# Nanobody variants against a nuclear transport factor 2 family protein

The target was a nuclear transport factor 2 family protein from Actinomycetota.

Target sequence: MTPQEIAEKHINAVSAGDPVLMAADYADDAILIRGSDTYFGKTEIYGYFKSVPERLGTAEVEFTNVEIKGNTIVFDWRISNSSANASGQDHLVIANGLIVKQEVFLKESDF

Starting nanobody, numbered sequentially along the chain: EVQLVESGGGLVQPGGSLRLSCAASGSISSIEVMAWYRQAPGKGRELVAGINKGGKIYYADSVKGRFTISRDNAKNTLYLQMNSLRPEDTAVYYCAFYQRMSPTIPVEPYWGQGTLVTVSS

This is the structural model for those sequences.
């Protein structure tokens, strides 16, 4: 899959609230860094994604910008519903058609 | 330019031990994750062990109880103690240091060149 195809699939998975689909395109040895938390490997990353629908409640994630820079996907996103108020930017590095690294930069966060 | 150099690989019999080291040639600011990877011939690269800034440690299931990751922050050095080695542990071992990214800092980690570990009866 190209970086653009991965980006589209990941956005759809987030919108569906489906942790299996959210994790589907991650390499087994991928690393996700979010603030002081680190998720080592696809299994821990899946565990993080399982928490996302619960933490959102009725809120929805809005992707406000998506940019492809070579093998890196950059998402800008916002959560503006009543139960959470957050925004941030994610960087996803793609290798061999899979996500191998992700870093989450939180701008505003109770998320 | 900072470079990572692995050492401590070699040939060992099953049941033996090796200690890998990975040293940075200079200072690296904002290190978030230090990790060991391995790649056996004809296989993909596998995450073996990791340690984050806060001290969280990860081991792959295949090495739990046999391998111990540690670090010396004063020396910018990462270690992997490998005990009870098996033929399946034969691989080139790589270290990687991940920095905290910012919008202006490249995402790519520092990689070492690798050190070969061969476990053979």
């Amino acid at each position: 899959m190209t970086p653009q195809e991965i980006a589209e699939k990941h956005i759809n998975a987030v919108s569906a609230g489906d942790p299996v689909l959210m994790a589907a395109d991650y390499a087994d040895d991928a690393i996700l860094i979010r603030g002081s938390d680190t998720y080592f490997g696809k299994t821990e990353i899946y565990g993080y994604f399982k928490s996302v629908p619960e933490r959102l409640g009725t809120a929805e994630v809005e992707f406000t910008n998506v940019e492809i820079k070579g093998n890196t996907i950059v998402f800008d996103w916002r959560i503006s519903n009543s139960s959470a108020n957050a925004s941030g930017q994610d960087h996803l590095v793609i290798a061999n058609g899979l996500i191998v690294k992700q870093e989450v930069f939180l701008k505003e966060s109770d998320f | 330019e900072v470079q990572l150099v692995e050492s401590g690989g070699g040939l060992v019999q099953p049941g033996g031990s090796l200690r890998l080291s990975c040293a940075a040639s200079g200072s690296i600011s904002s290190i978030e994750v230090m990790a060991w990877y391995r790649q056996a011939p004809g296989k993909g690269r596998e995450l073996v062990a990791g340690i984050n800034k806060g001290g969280k440690i990860y081991y792959a299931d295949s090495v739990k109880g046999r391998f111990t990751i540690s670090r010396d922050n004063a020396k910018n050095t990462l270690y992997l103690q490998m005990n009870s080695l098996r033929p399946e542990d034969t691989a080139v071992y790589y270290c990687a240091f991940y920095q905290r990214m910012s919008p202006t800092i490249p995402v790519e980690p520092y990689w070492g060149q690798g050190t070969l570990v061969t476990v053979s009866s």

All structures and outcomes here were computed by structure prediction, and none was measured in a laboratory.

## I51V

Binder Ile51, in CDR2, only grazed target Phe40. The valine variant ranked higher than the starting design and became the parent sequence. Val51 was equally peripheral, but binder Arg100 gained a hydrogen bond to the backbone of target Gly35, suggesting an indirect effect.

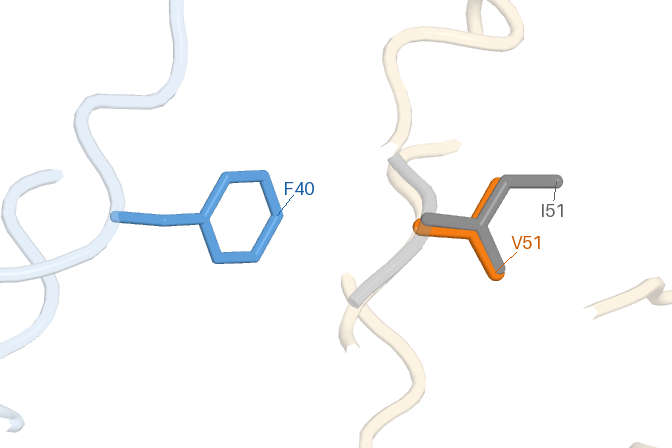
I51V near target Phe40, with the old side chain gray, the new one orange and target residues blue. Here and below, any dashes link polar atoms that lie close in one sampled model; the discussion ignores those that don't recur across predictions.

## R100G

Glycine replaced the CDR3 arginine that bonded to target Gly35. This variant scored below the parent sequence. Gly100 lost the bond and only brushed target Glu103; removing the side chain probably cost a polar anchor and may have loosened the loop.

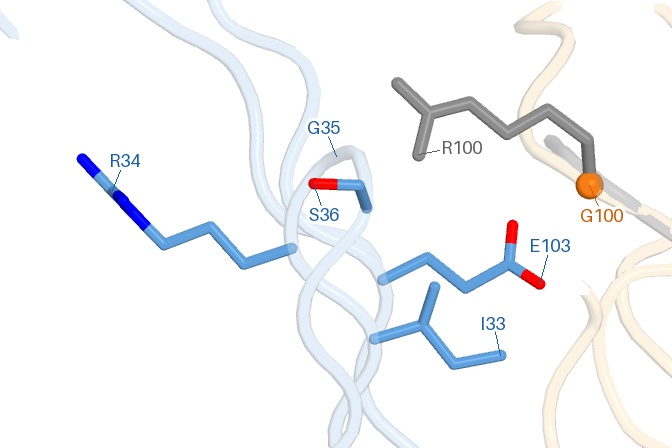
R100G with target Gly35, Ser36 and Glu103.

## N52S

Binder Asn52, in CDR2, packed against target Thr38 and hydrogen-bonded to it. With serine there, the design ranked lower. Ser52 made only marginal contact with target Thr38 and Phe40, its hydroxyl apparently lacking the amide's reach.

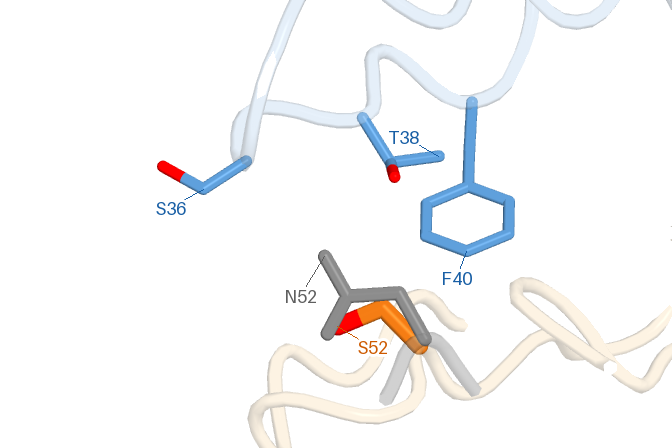
N52S with target Ser36, Thr38 and Phe40.

## N52P/K56R

This variant changed Asn52 together with its CDR2 neighbor Lys56, which bonded to the backbone of target Thr38, lay against Phe40 and formed a salt bridge with Glu44. The pair scored below the parent sequence. Arg56 kept the polar interactions but not the packing, while Pro52 left Thr38 for Phe40. Backbone groups of target Gly35 and Lys101 also lost their bonds to binder Arg100 and Val107, respectively. Proline's inability to donate a hydrogen bond may have contributed, although neither replacement was isolated.

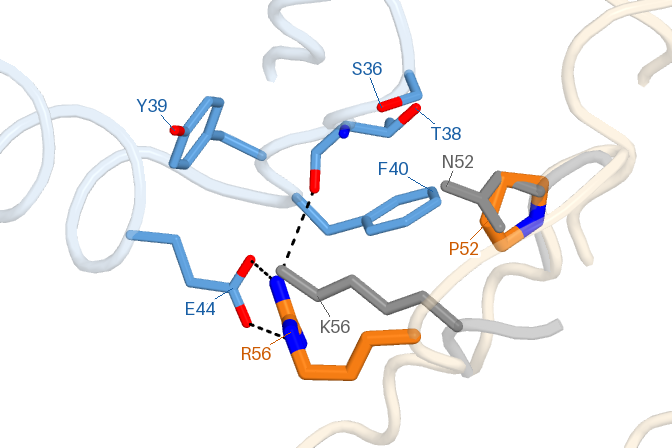
N52P/K56R with target Thr38, Phe40 and Glu44.

## V51I/M101S

Isoleucine returned to position 51, at the edge of target Phe40, and serine replaced CDR3 Met101, which packed against target His91, Glu103 and Phe105. The variant ranked about level with the parent sequence, which was retained. Ser101 gave up the packing, kept a backbone hydrogen bond to Glu103 and added one through its hydroxyl, while binder Arg100 lost its bond to target Gly35. Gains and losses may have offset each other.

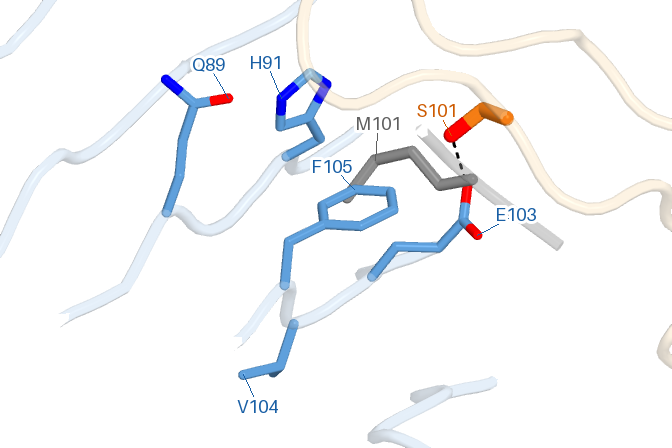
M101S with target His91, Glu103 and Phe105.

## K56N

Binder Lys56, which engaged target Thr38, Phe40 and Glu44, was changed to asparagine. The resulting design ranked lower. Asn56 merely skimmed target Ser36 and Phe40, suggesting that this site needed a long, positively charged side chain to reach both the Thr38 backbone and the Glu44 carboxylate.

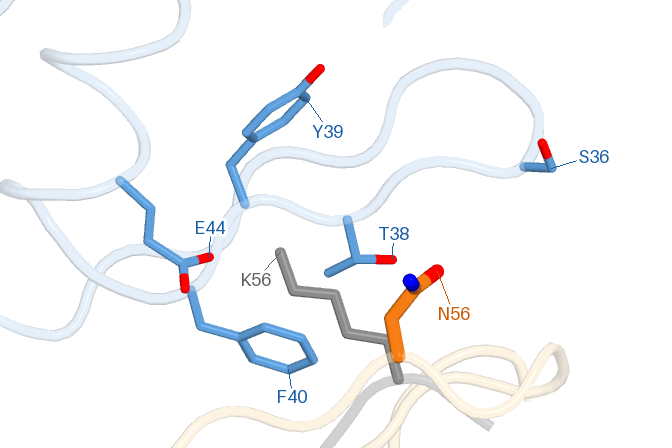
K56N with target Ser36, Thr38, Phe40 and Glu44.

## E32A

Binder Glu32, in CDR1, rested against target Ile33. Alanine scored below it. Ala32 preserved that contact, so local packing did not explain the result, but binder Arg100 lost its bond to target Gly35. The glutamate may have helped position CDR3.

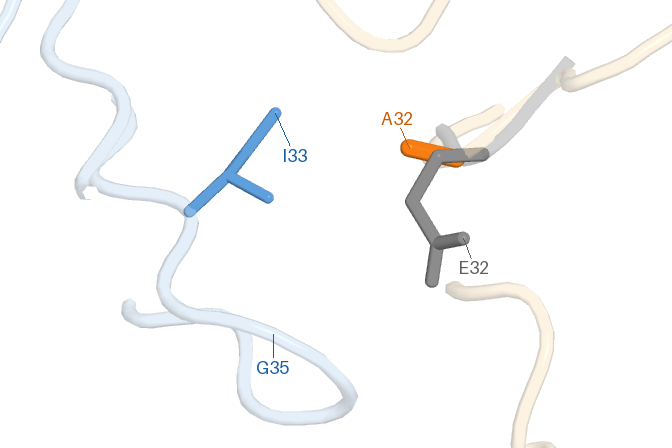
E32A with target Ile33 and Gly35.

## Y58L

Leucine replaced CDR2 Tyr58, which packed against target Phe40. The variant ranked far lower than the parent sequence. Leu58 still contacted Phe40 and also reached target Glu44, and binder Val33 gained packing against target Ile31. The contacts alone did not account for the drop; a flat aromatic ring may have fitted Phe40 better than a branched side chain.

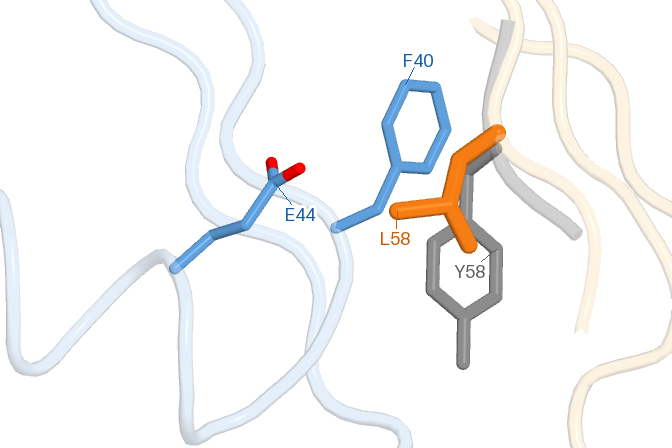
Y58L with target Phe40 and Glu44.

## P103F/E108L

In CDR3, binder Pro103 lay against target Phe105, and Glu108 was at the margin of target Asn71 and Val93. Replacing both gave a variant that scored below the parent sequence. Yet packing spread: binder Phe103 met target Phe105 and Lys107, Leu108 met target Val93, and binder Pro106 reached target His91. Lost proline rigidity or lost charge could have outweighed these additions.

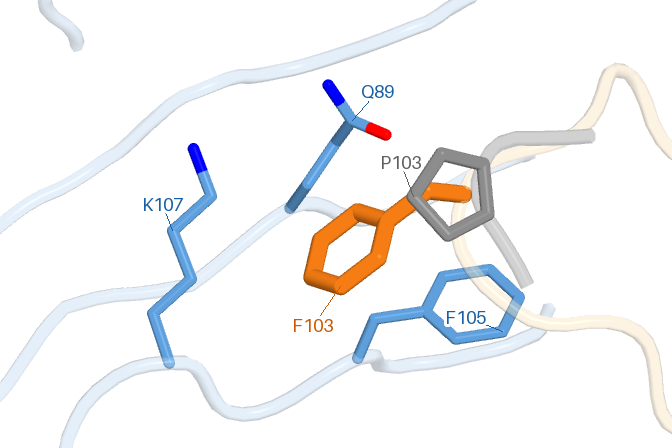
P103F with target Gln89, Phe105 and Lys107.

## R100K/P109V

Lysine replaced binder Arg100, the partner of target Gly35, and valine replaced CDR3 Pro109, which had no consistent target contact. This variant ranked higher and became the parent sequence. The pose shifted, with Lys100 forming a salt bridge to target Glu103 and Val109 grazing target Lys101. Binder Pro106 settled against target Phe105, and Val107 gained packing and a backbone hydrogen bond with Glu103. Binder Met101 lost its bond to Glu103 and its contact with target His91, and Val33 left target Ile33. CDR3 may have sat better on the target's strands, but the two replacements could not be credited separately.

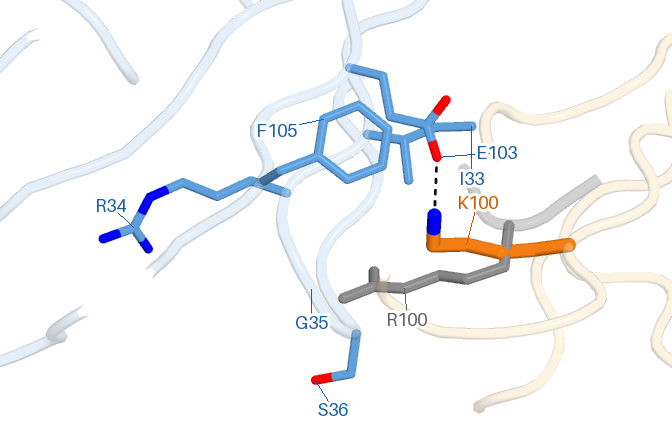
R100K with target Gly35, Glu103 and Phe105.

## P106A

Binder Pro106, now against target Phe105, was changed to alanine. The design scored below the new parent sequence. Ala106 made no lasting target contact, so the proline ring probably supplied useful nonpolar surface and may also have stiffened CDR3.

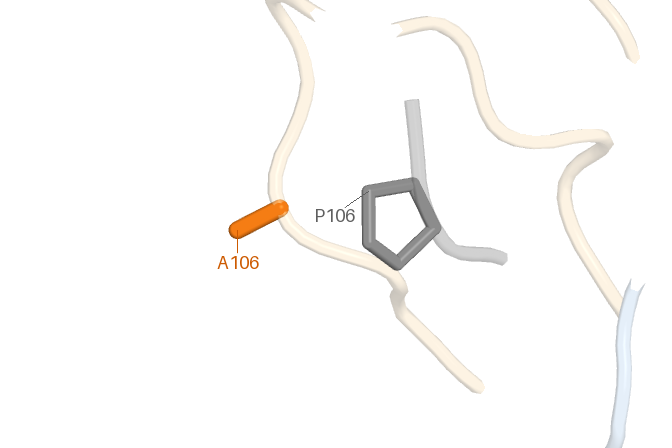
P106A, with the old binder laid onto the new pose and no target residue close enough to draw.

## P103W/T104I

Binder Pro103 and Thr104, in CDR3, each touched target Phe105 only lightly. The tryptophan and isoleucine combination ranked lower. Both new residues remained peripheral to Phe105, although binder Asn52 gained a bond to the backbone of target Ser36. The added hydrophobic bulk apparently found no surface to fill.

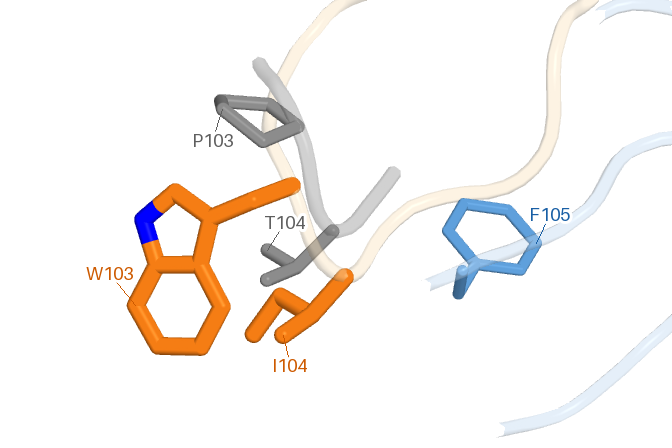
P103W/T104I beside target Phe105.

## N52G

Glycine removed the binder amide that bonded to and packed against target Thr38. This variant scored far below the parent sequence. Gly52 hardly reached target Thr38 or Phe40, and renewed packing of binder Val33 against target Ile33 did not compensate. As with serine, losing the hold on Thr38 was the likely cause.

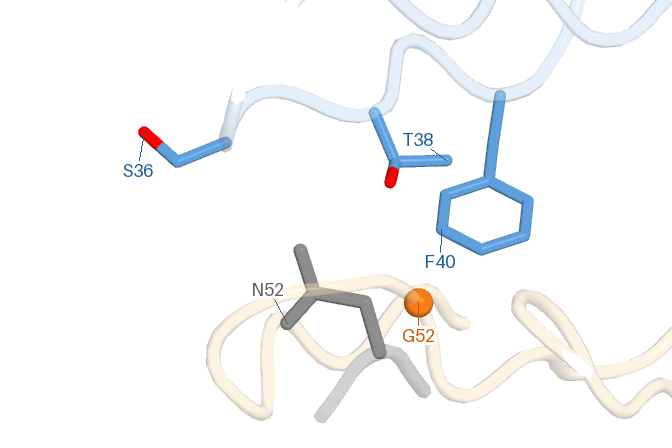
N52G with target Ser36, Thr38 and Phe40.

## Y58L in the R100K/P109V background

Binder Tyr58, still against target Phe40, was replaced with leucine in the updated parent sequence. Again the variant ranked far lower. This time no reliable pose was predicted, so its contacts could not be interpreted, but the repeated result supported a role for the aromatic ring.

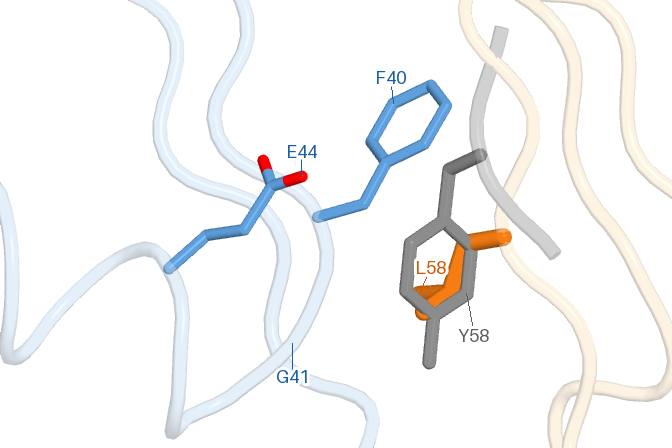
Y58L with target Phe40, Gly41 and Glu44.

## Y98T

Binder Tyr98, in CDR3, packed against target Ile31 and Lys101. Threonine placed the design far below the parent sequence. Thr98 instead contacted target Ile33 and hydrogen-bonded to Lys101, and binder Met101 gained packing against target Phe105. However, target Glu103 lost its salt bridge to binder Lys100 and its bond to the Val107 backbone. The large ring had probably both covered Ile31 and braced the loop.

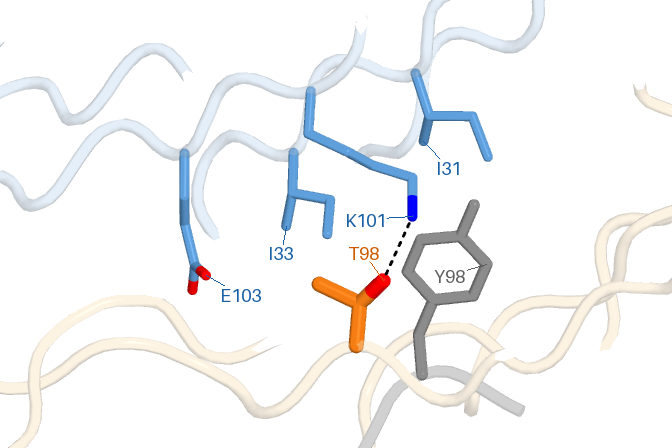
Y98T with target Ile31, Ile33, Lys101 and Glu103.

## P103L/I105T

Binder Pro103 skirted target Phe105, and its CDR3 neighbor Ile105 skirted target Glu103 and Phe105. With leucine and threonine at these positions, the design ranked far lower. Leu103 packed against Phe105, while Thr105 had no persistent contact. Binder Met101 and Val33 recovered the interactions lost with R100K/P109V, but Lys100, Pro106 and Val107 lost the salt bridge, packing and backbone bond they had gained. Either replacement may have destabilized the newer loop arrangement.

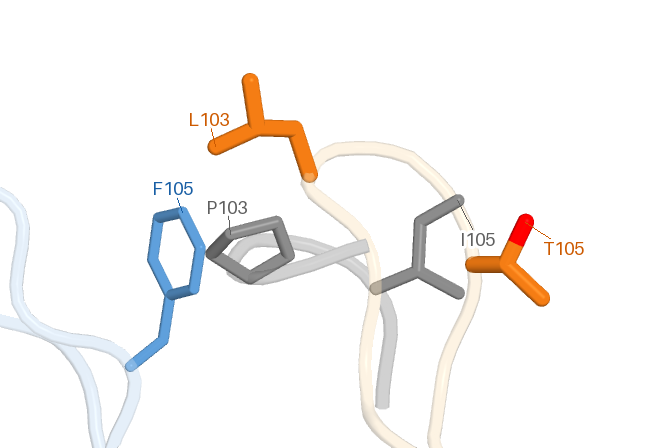
P103L/I105T near target Phe105, with the old binder laid onto the new pose.

## V107T

Binder Val107, in CDR3, bonded through its backbone to target Lys101 and Glu103 and packed against the latter. The threonine variant scored above the parent sequence and took its place. Thr107 kept these interactions and added side-chain hydrogen bonds to both residues. Binder Asn52 also bonded to the backbone of target Ser36, and Pro106 reached target His91, although the Lys100 salt bridge disappeared. Threonine probably suited this charged patch by offering a hydroxyl within a valine-like shape.

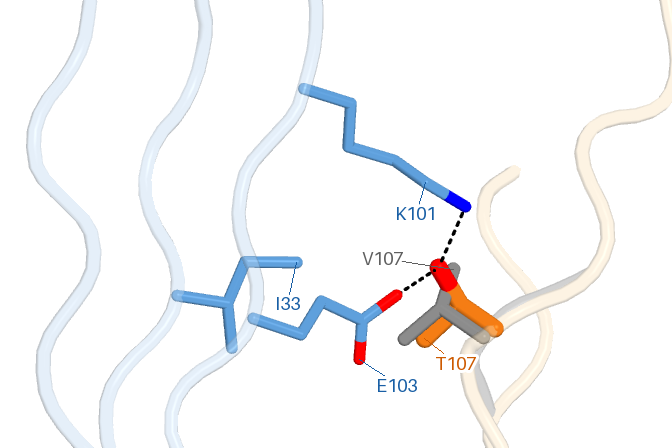
V107T with target Ile33, Lys101 and Glu103.

## K56R/K100R

Arginine replaced both binder Lys56, which engaged target Thr38, Phe40 and Glu44, and Lys100, which now only brushed target Phe105. The variant ranked higher and was carried forward. Arg56 preserved the lysine's interactions, Arg100 restored the salt bridge to target Glu103, and binder framework Arg45 formed another with target Asp29. Arginine's longer reach may have helped, although the individual contributions were unresolved.

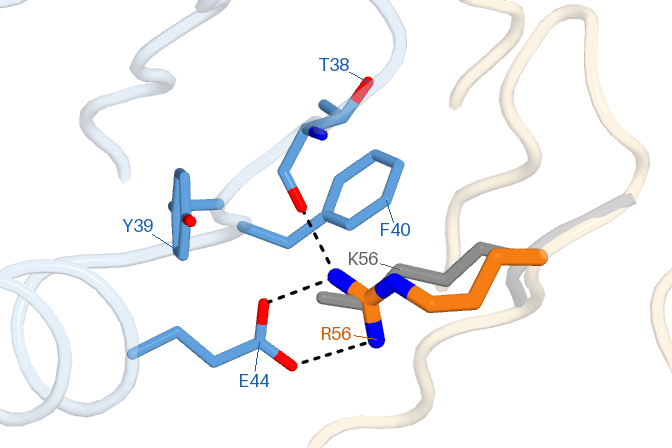
K56R with target Thr38, Phe40 and Glu44.

## Final design and interface preferences

The best design carried I51V/K56R/V107T/P109V, with position 100 back at its original arginine. It ranked far higher than the starting design, and its interface was predicted with confidence.

Final sequence: EVQLVESGGGLVQPGGSLRLSCAASGSISSIEVMAWYRQAPGKGRELVAGVNKGGRIYYADSVKGRFTISRDNAKNTLYLQMNSLRPEDTAVYYCAFYQRMSPTIPTEVYWGQGTLVTVSS

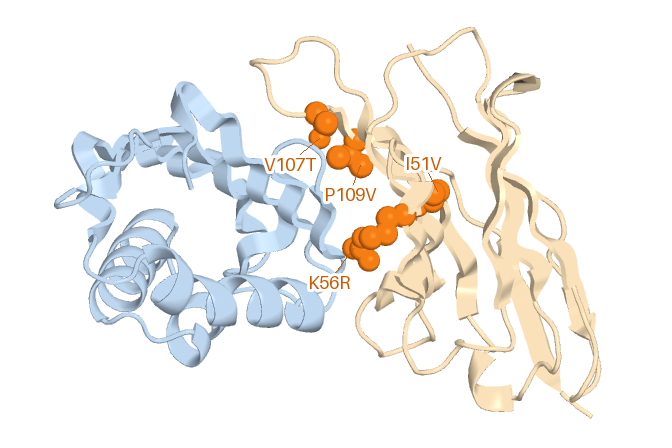
The final complex, with the target pale blue, the binder pale orange and side chains differing from the start as orange spheres.

Around target Thr38, Phe40 and Glu44, the predictions favored a binder with asparagine at 52, a long basic side chain at 56 and aromatic Tyr58, with valine nearby at 51. In CDR3, they favored Tyr98 against target Ile31 and Lys101, a basic residue at 100 near target Glu103, Pro106 against target His91 and Phe105, and threonine at 107 to bond with Lys101 and Glu103. Binder Glu32 and Val33 covered target Ile33, while framework Tyr37, Arg45 and Leu47 met target Asp29.

The predictions disfavored smaller side chains at binder positions 32, 52, 56, 58, 98 and 106, and glycine at 100. Every variant with a larger hydrophobic residue in place of binder Pro103 also ranked lower, though each carried a second replacement. Overall, they favored keeping the aromatic anchors and matching the target's charged groups over adding hydrophobic bulk.